Client: The target is a TetR-family transcriptional regulator from Bacillota. Its sequence is: MDNYNKNYKDIILSEAKDIAMKQGISNINIRAVAKSSGIAVGTVYNYFPSKADLLVAVIEEFWEGAFANVDWKSFSYRSFYDNLKEIYSILYHYLHKFKENWLEQLSLLKTQEKILGKQRQNKYFEKISFRIKTLIDMDNDLKGYPWSEEFSKEKMAQFIFENMLTMLRKEEEDISFFITILKKIMSN

The starting binder is a nanobody: EVKLVESGGGLVQPGGSLRLSCAASGFPFDLFRMGWYRQTPGKQRDLVADISLFGRTNYGDSVKGRFTISRDNTKNTVYLQMNSLKPEDTAVYYCAASGRISWSDAYWGQGTQVTVSS

Folding the sequences together gives this model.
């Protein structure tokens, strides 16, 4: 795929992501991105009329990038638990590329930007939780588990993802205990 | 047995619209990146549009602003809304699915013909 042209929007987003990675998300602003990219401030405003617009775009770029290295085909050959361990490891190492804990950075923003940033991030969290449910659906052993309205795949996927976020915030690399609990809960 | 079945192609006048659909089965659709490529005789397949598993879209320069890709994970279907069609949009349009960032080992549909002419 040959994609050779100057795309100022992509350049601006790449520089904003680099600022977030090296300095923290609170250091992202139109002037900082213009300076680091060498693009005129007025041109940056044409693509991102406000700091909030740039912030939202960076959050999207962050979460789209988090799963760029996942080989979803390979997940068809492994158990749910092995797939979950791999997803967690990928997220763990991706978050450690950033100077500050990404999951805490939004809480440090000013009130308006914090609300908008968390709203956009929560949409990605919902989509990730749904993908964990899909991984449950793919596992032949878990297909036969007696799921119910009170103990559904959807509720379990949400429970799993919420605990993964907690462990990621605590920078826990080894989730063996959590996996053991899940095995005990979802087996006969 | 992966299956990608395109539909919605046909003959349309310049300035017209078409909506392509691709029904997918045999793989975990909502984990896969979906896309549309097009091919004219004697040329390689060109990216028209793709959509990530999170819904982020990307478009080829020649269709940006005129075409819209979308996906419905509950129906395992990806769509391409094509507006303001031009004669140069005439091609066979292929649905594609990839479980990786790379399209090198993607699954492909059989294609649907779109012809834009007066």
């Amino acid at each position: 795929m040959d994609n050779y042209n100057k795309n100022y929007k992509d350049i601006i987003l790449s520089e904003a992501k680099d600022i977030a990675m090296k300095q923290g998300i609170s250091n992202i602003n139109i002037r900082a991105v213009a300076k680091s990219s060498g693009i005129a401030v007025g041109t940056v405003y044409n693509y991102f009329p406000s700091k909030a617009d740039l912030l939202v775009a960076v959050i999207e770029e962050f979460w789209e990038g988090a799963f760029a290295n996942v080989d979803w085909k390979s997940f068809s050959y492994r158990s749910f638990y092995d797939n979950l361990k791999e997803i967690y490891s990928i997220l763990y190492h991706y978050l450690h590329k950033f100077k500050e804990n990404w999951l805490e950075q939004l809480s440090l923003l000013k009130t308006q930007e914090k609300i908008l940033g968390k709203q956009r991030q929560n949409k990605y969290f919902e989509k990730i939780s749904f993908r964990i449910k899909t991984l449950i659906d793919m596992d032949n052993d878990l297909k036969g588990y007696p799921w119910s309205e009170e103990f559904s795949k959807e509720k379990m996927a949400q429970f799993i993802f919420e605990n993964m976020l907690t462990m990621l915030r605590k920078e826990e690399e080894d989730i063996s205990f959590f996996i053991t609990i899940l095995k005990k809960i979802m087996s006969n | 047995e992966v299956k990608l079945v395109e539909s919605g192609g046909g003959l349309v006048q310049p300035g017209g619209s078409l909506r392509l659909s691709c029904a997918a089965s045999g793989f975990p659709f909502d984990l896969f990146r979906m896309g549309w490529y097009r091919q004219t005789p004697g040329k390689q397949r060109d990216l028209v549009a793709d959509i990530s598993l999170f819904g982020r879209t990307n478009y080829g320069d020649s269709v940006k602003g005129r075409f819209t890709i979308s996906r419905d994970n509950t129906k395992n279907t990806v769509y391409l809304q094509m507006n303001s069609l031009k004669p140069e949009d005439t091609a066979v349009y292929y649905c594609a699915a990839s479980g990786r960032i790379s399209w090198s080992d993607a699954y492909w549909g059989q294609g649907t013909q779109v012809t834009v002419s007066s």

Where does it sit?

Consultant: On a mostly helical surface, formed mainly by the target's stretches from Glu61 to Ser76 and from Tyr124 to Met138. All three binding loops, CDR1 to CDR3, reach it. Numbering is sequential along each chain, without an antibody scheme. The structures are computed rather than measured, so every effect on binding is a prediction.

Client: Each round edits the incumbent, the best design so far. Is I101L a predicted upgrade over the starting design?

Consultant: No, it's predicted to be a sideways move, so the incumbent stays. The binder's Ile101, in CDR3, only grazes the target's Ala68, and leucine does the same. Reshaping a hydrophobic side chain with so little contact seems to matter little.

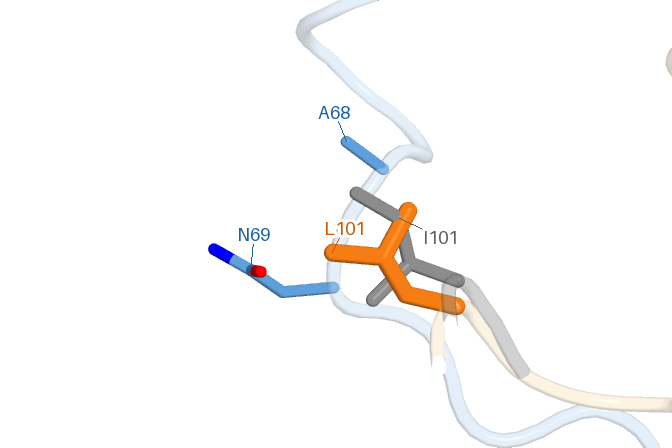
I101L is shown by the target's Ala68 and Asn69, with the old side chain gray, the new one orange and target residues blue. In every panel, a dashed line is a polar contact in that particular model; some don't hold up in repeat predictions, and the text doesn't count them.

Client: Would L31R hurt the binder's modelled grip?

Consultant: Yes, it would weaken predicted binding greatly. Leu31, in CDR1, nestles against the target's Trp72, Arg131 and Thr134. The variant has no reliable pose, but a long, positive side chain probably suits this spot poorly, especially beside that positive arginine.

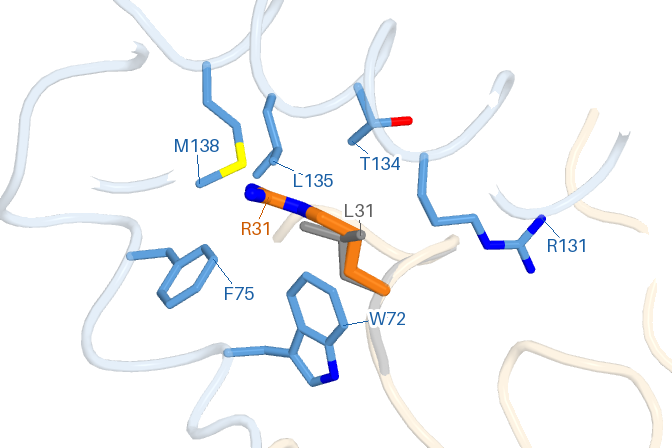
L31R is overlaid on the earlier pose, near the target's Trp72, Arg131 and Thr134.

Client: Does L53F sacrifice predicted binding strength?

Consultant: Yes, strength is expected to drop. In CDR2, Leu53 rests against the target's Trp72 and makes a backbone hydrogen bond to its Arg131. Phenylalanine may be too bulky there, though the variant's placement is too uncertain to confirm that.

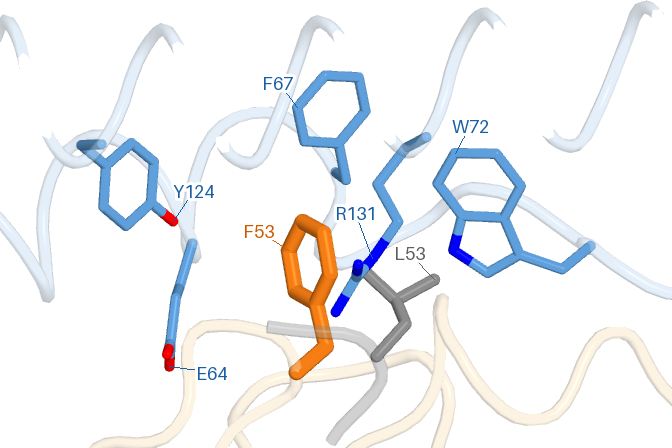
L53F is shown with the target's Phe67, Trp72 and Arg131.

Client: Might G99L be expected to bind more poorly?

Consultant: Yes, poorer binding is expected. Gly99 in CDR3 forms a backbone-to-backbone hydrogen bond with the target's Trp72. No dependable pose emerges with leucine; my inference is that a side chain hinders such a close approach of the two chains.

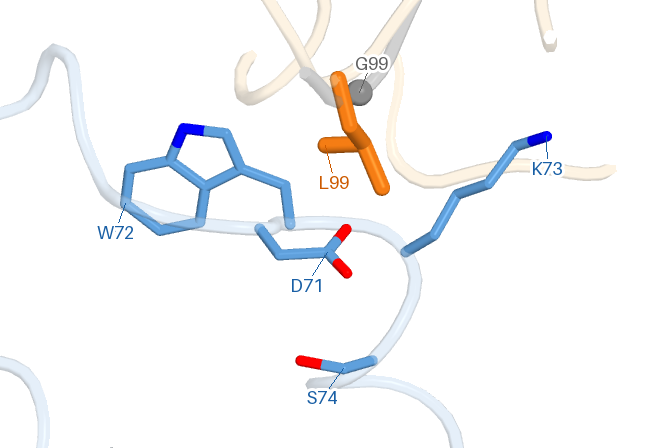
G99L is overlaid on the earlier pose, beside the target's Asp71, Trp72 and Lys73.

Client: Is L31Y an upgrade over the incumbent in the predictions?

Consultant: No, it's a predicted downgrade. Tyrosine puts a larger ring with a polar tip where the binder's leucine meets the target's Trp72, Arg131 and Thr134. It may simply fit less well, but its own contacts are uncertain.

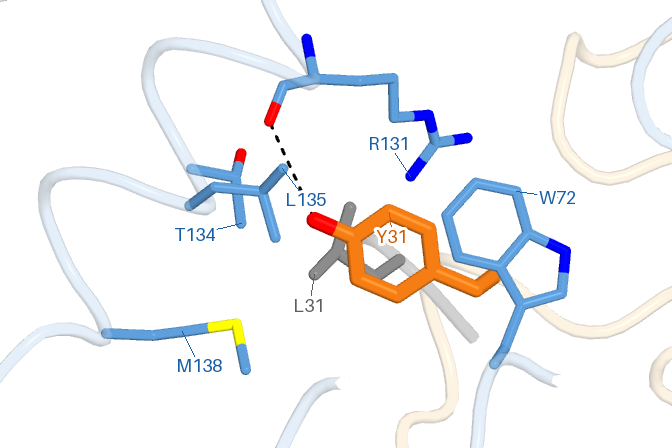
L31Y is shown among the target's Trp72, Arg131, Thr134 and Met138.

Client: Would L31I hurt the expected grip on the target?

Consultant: Yes, it should weaken binding. Isoleucine matches leucine in size and greasiness but branches nearer the backbone. Without a trustworthy pose, I can only infer that the surface by the target's Trp72 selects for shape as well as hydrophobicity.

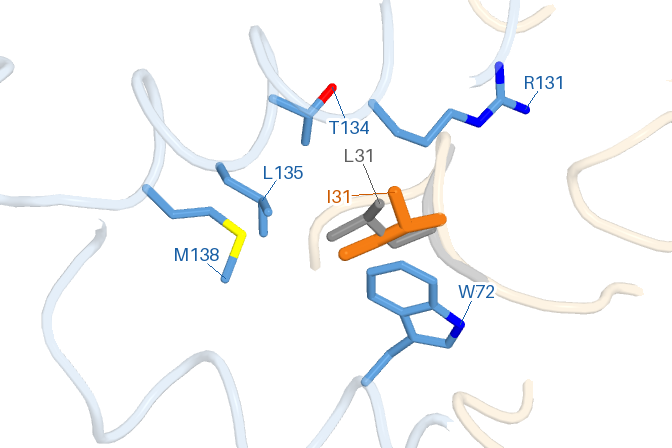
L31I is overlaid on the earlier pose, near the target's Trp72, Thr134 and Leu135.

Client: Does I101K sacrifice computed binding strength?

Consultant: No, predicted strength improves greatly, and this variant becomes the incumbent. The binder's pose shifts, yet its Lys101 only brushes the target's Ala68, as isoleucine does, so direct contacts don't explain the gain. Since leucine here makes little difference, a positive charge may suit a site with several acidic residues, or lysine may be more comfortable in water.

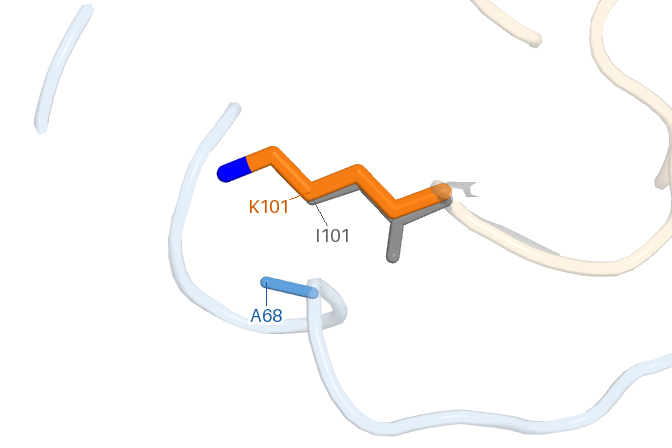
I101K is shown beside the target's Ala68.

Client: With Lys101 carried forward in the binder, might D30L be expected to bind more poorly?

Consultant: Yes, far poorer binding is expected. The incumbent's Asp30, in CDR1, forms a salt bridge with the target's Arg131 and both touches and hydrogen-bonds to its Thr134. Leucine keeps the backbone bond to that arginine and leans on the target's Phe130, while the binder's Lys101 settles against the target's Ala68. That packing apparently cannot replace the lost polar contacts.

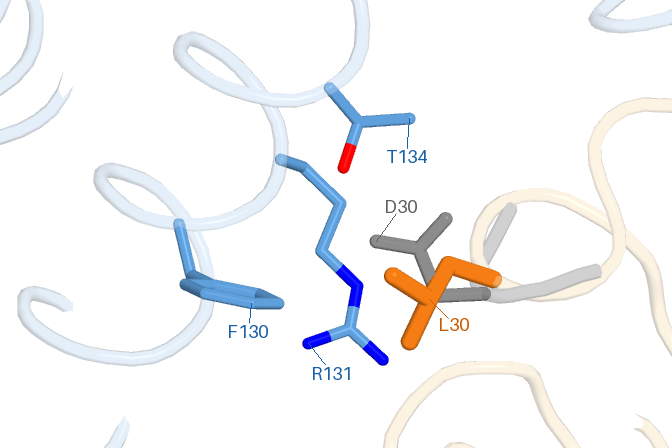
D30L is shown with the target's Phe130, Arg131 and Thr134.

Client: Is L53D a predicted upgrade for binding?

Consultant: No, it's a large predicted downgrade. Aspartate gains a salt bridge to the target's Arg131, but gives up leucine's backbone bond to it and the packing against the target's Trp72. The binder's Asp30 also loses its salt bridge and backbone bond to that arginine, and its Leu31 leaves the target's Met138. The new charge seems to compete for a partner already taken.

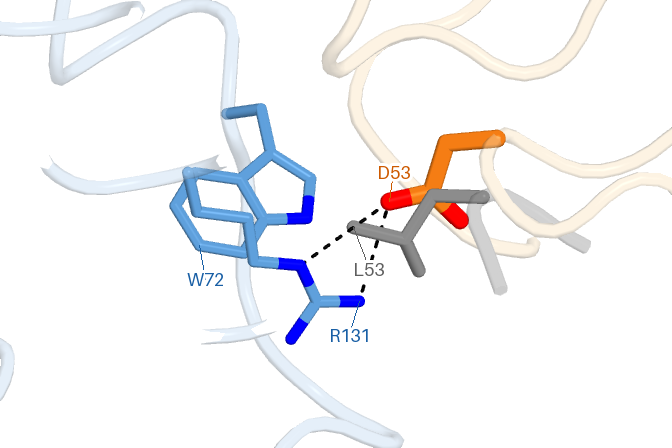
L53D is shown with the target's Trp72 and Arg131.

Client: Would R56S hurt the binder's computed grip?

Consultant: Yes, it should weaken binding sharply. Arg56 in CDR2 makes a salt bridge with the target's Glu61 and lies against its Glu64. The variant cannot be placed reliably, but serine is short and uncharged, so it presumably cannot serve this acidic patch.

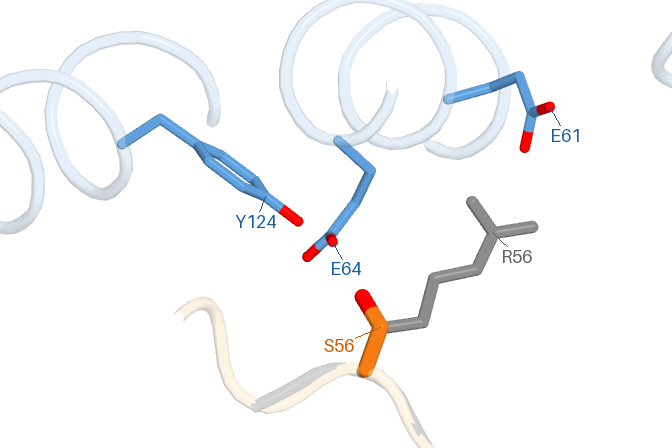
R56S is overlaid on the earlier pose, near the target's Glu61, Glu64 and Tyr124.

Client: Does L53F, now made on this incumbent, sacrifice predicted strength?

Consultant: Yes, a great deal of predicted strength is sacrificed. The ring keeps leucine's contacts and adds packing on the target's Phe67 and Arg131, while the binder's Phe54 reaches the target's Trp63. However, the binder's Asp30 loses its salt bridge and its Leu31 loses the target's Met138. Both losses also accompany L53D, suggesting that leucine here lets CDR1 sit well.

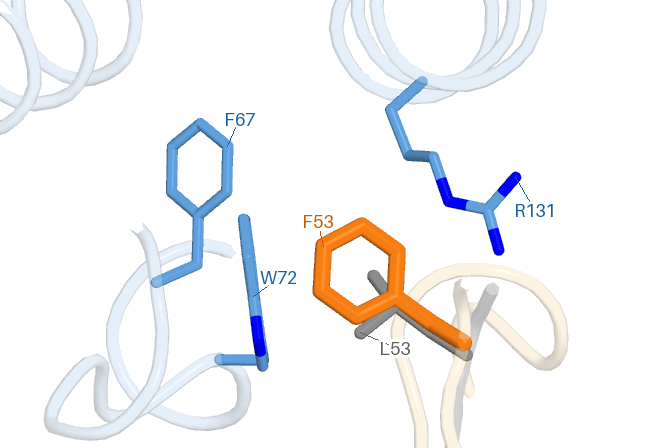
L53F is shown among the target's Phe67, Trp72 and Arg131.

Client: Might S52G be expected to bind the target more poorly?

Consultant: Yes, much poorer binding is expected. Ser52 in CDR2 hydrogen-bonds to the target's Glu64. Glycine has no hydroxyl and may also loosen the loop, but with no credible pose I cannot separate those effects.

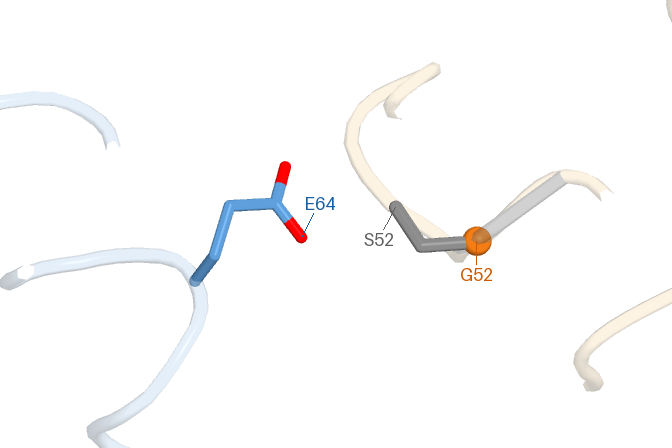
S52G is overlaid on the earlier pose, beside the target's Glu64.

Client: Is G99T an expected upgrade over the incumbent?

Consultant: No, it's a computed downgrade. Glycine's backbone bond to the target's Trp72 disappears, the pose shifts, and threonine merely skims that residue and the target's Ala68 and Asn69. The binder's Leu31 and Arg100 also stop packing against the target's Met138 and Asp71, respectively. Again, a side chain seems hard to accommodate.

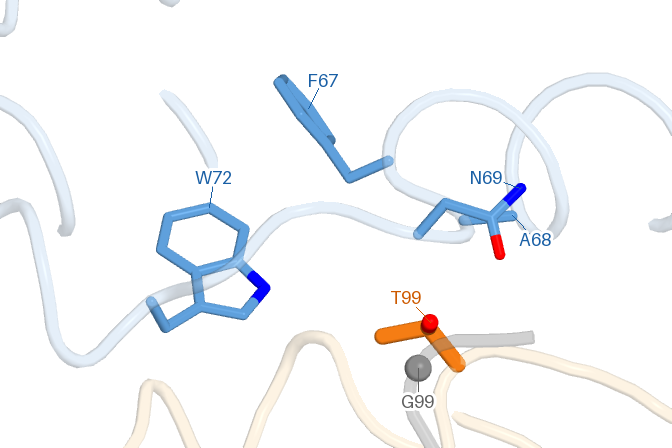
G99T is shown by the target's Ala68, Asn69 and Trp72, with the old binder overlaid on the new pose.

Client: Would Y107Q hurt the modelled grip?

Consultant: Yes, it would weaken predicted binding severely. Tyr107 in CDR3 lies against the target's Lys73, whereas glutamine finds no lasting contact and the binder adopts a different pose. The ring may help support the loop or orient the binder, beyond touching that lysine.

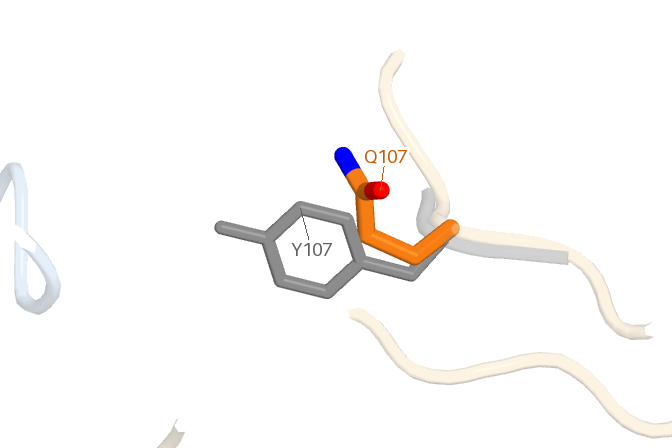
Y107Q is shown with the old binder overlaid on the new pose and no target residue near enough to draw.

Client: Does F32Y sacrifice expected binding strength?

Consultant: No, predicted strength improves, so F32Y joins I101K in the incumbent. Phe32 in CDR1 touches the target's Trp72 and Lys73; tyrosine keeps only the tryptophan. The binder's Asp105 and Tyr107 lose their contacts with that lysine too. The added hydroxyl may suit a partly exposed spot, but the contacts don't explain the improvement.

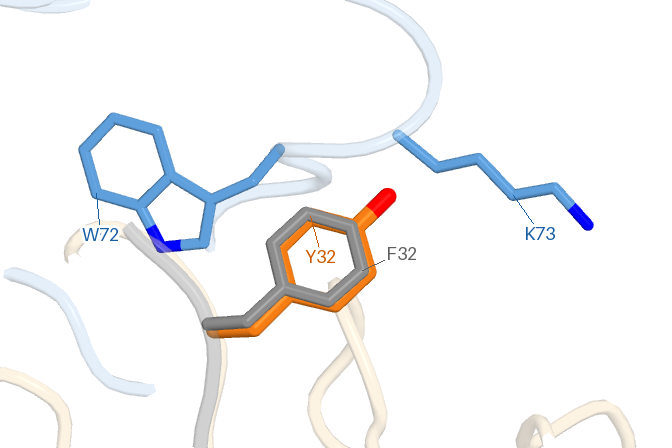
F32Y is shown with the target's Trp72 and Lys73.

Client: Might R100N be expected to bind more poorly?

Consultant: No; predicted binding is similar, and the incumbent stays. Arg100 in CDR3 packs against the target's Asp71 and forms a salt bridge with it. Asparagine hardly reaches that residue or the neighbouring Val70, while the binder's Tyr107 regains the target's Lys73. Either this salt bridge contributes little, or the regained contact compensates.

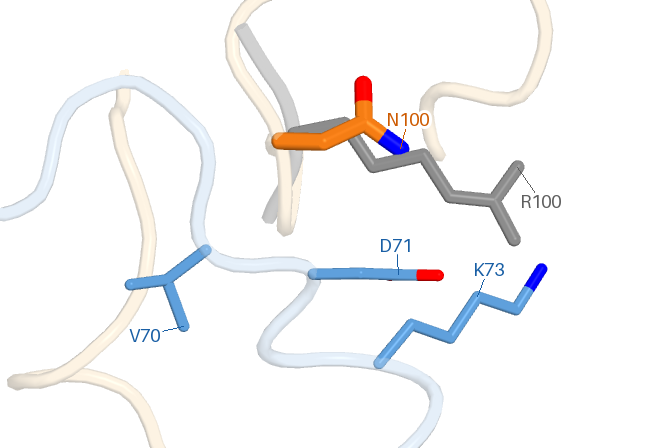
R100N is shown near the target's Val70, Asp71 and Lys73.

Client: Is G99D a predicted upgrade in this round?

Consultant: No, it's a predicted downgrade. In place of glycine's backbone bond, aspartate packs against the target's Trp72 and Lys73 and hydrogen-bonds to their backbone, but sits near the target's like-charged Asp71. The binder's Asp105 and Tyr107 regain that lysine, its Tyr32 loses the tryptophan, and its Lys101 trades a hydrogen bond to the target's Asn69 for a backbone bond to the adjacent Ala68. Repulsion may contribute, but leucine and threonine also fare worse, so limited room is the likelier common cause.

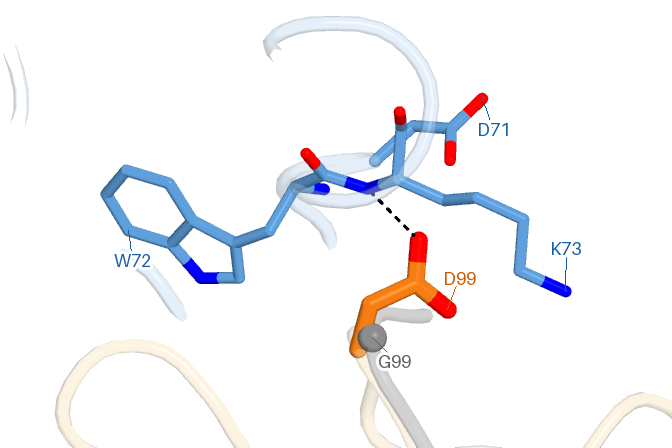
G99D is shown with the target's Asp71, Trp72 and Lys73.

Client: Which design ranks best overall?

Consultant: The one carrying I101K and F32Y, which has a confidently modelled interface and is predicted to bind far better than the start. Its sequence is: EVKLVESGGGLVQPGGSLRLSCAASGFPFDLYRMGWYRQTPGKQRDLVADISLFGRTNYGDSVKGRFTISRDNTKNTVYLQMNSLKPEDTAVYYCAASGRKSWSDAYWGQGTQVTVSS

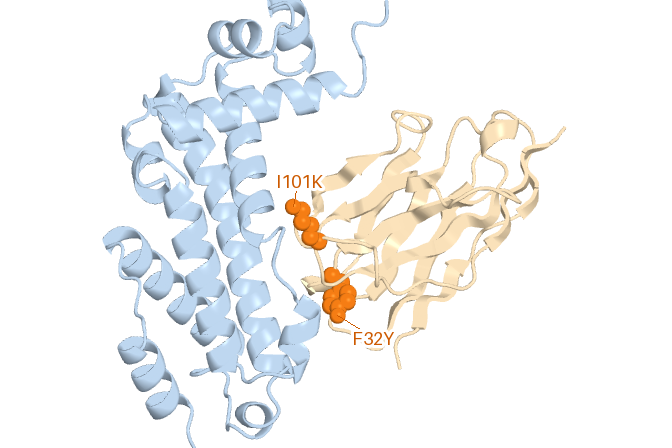
The whole final complex is shown with the target pale blue, the binder pale orange and the side chains changed by F32Y and I101K as orange spheres.

Client: What does this target want from a binder?

Consultant: The predictions favor leucines at binder positions 31 and 53, against the target's Trp72, with tyrosine at 32 alongside and glycine at 99 allowing a backbone hydrogen bond. The binder's Phe54 also packs broadly, including on the target's Phe67, Tyr124 and Ile128, though no edit tests it.

Around that core, they favor matched polar partners: the binder's Asp30 for the target's Arg131 and Thr134, its Ser52 for the target's Glu64, and its Arg56 for the target's Glu61. In CDR3 they prefer lysine at 101 and tyrosine at 107, for reasons the contacts leave open, while position 100 accepts asparagine as well as arginine.

They disfavor enlarging, reshaping or charging the core leucines, adding a side chain at 99, and stripping the polar groups at 30, 52 or 56. On this surface, keeping the existing network intact tends to give better predicted binding than adding contacts at its expense.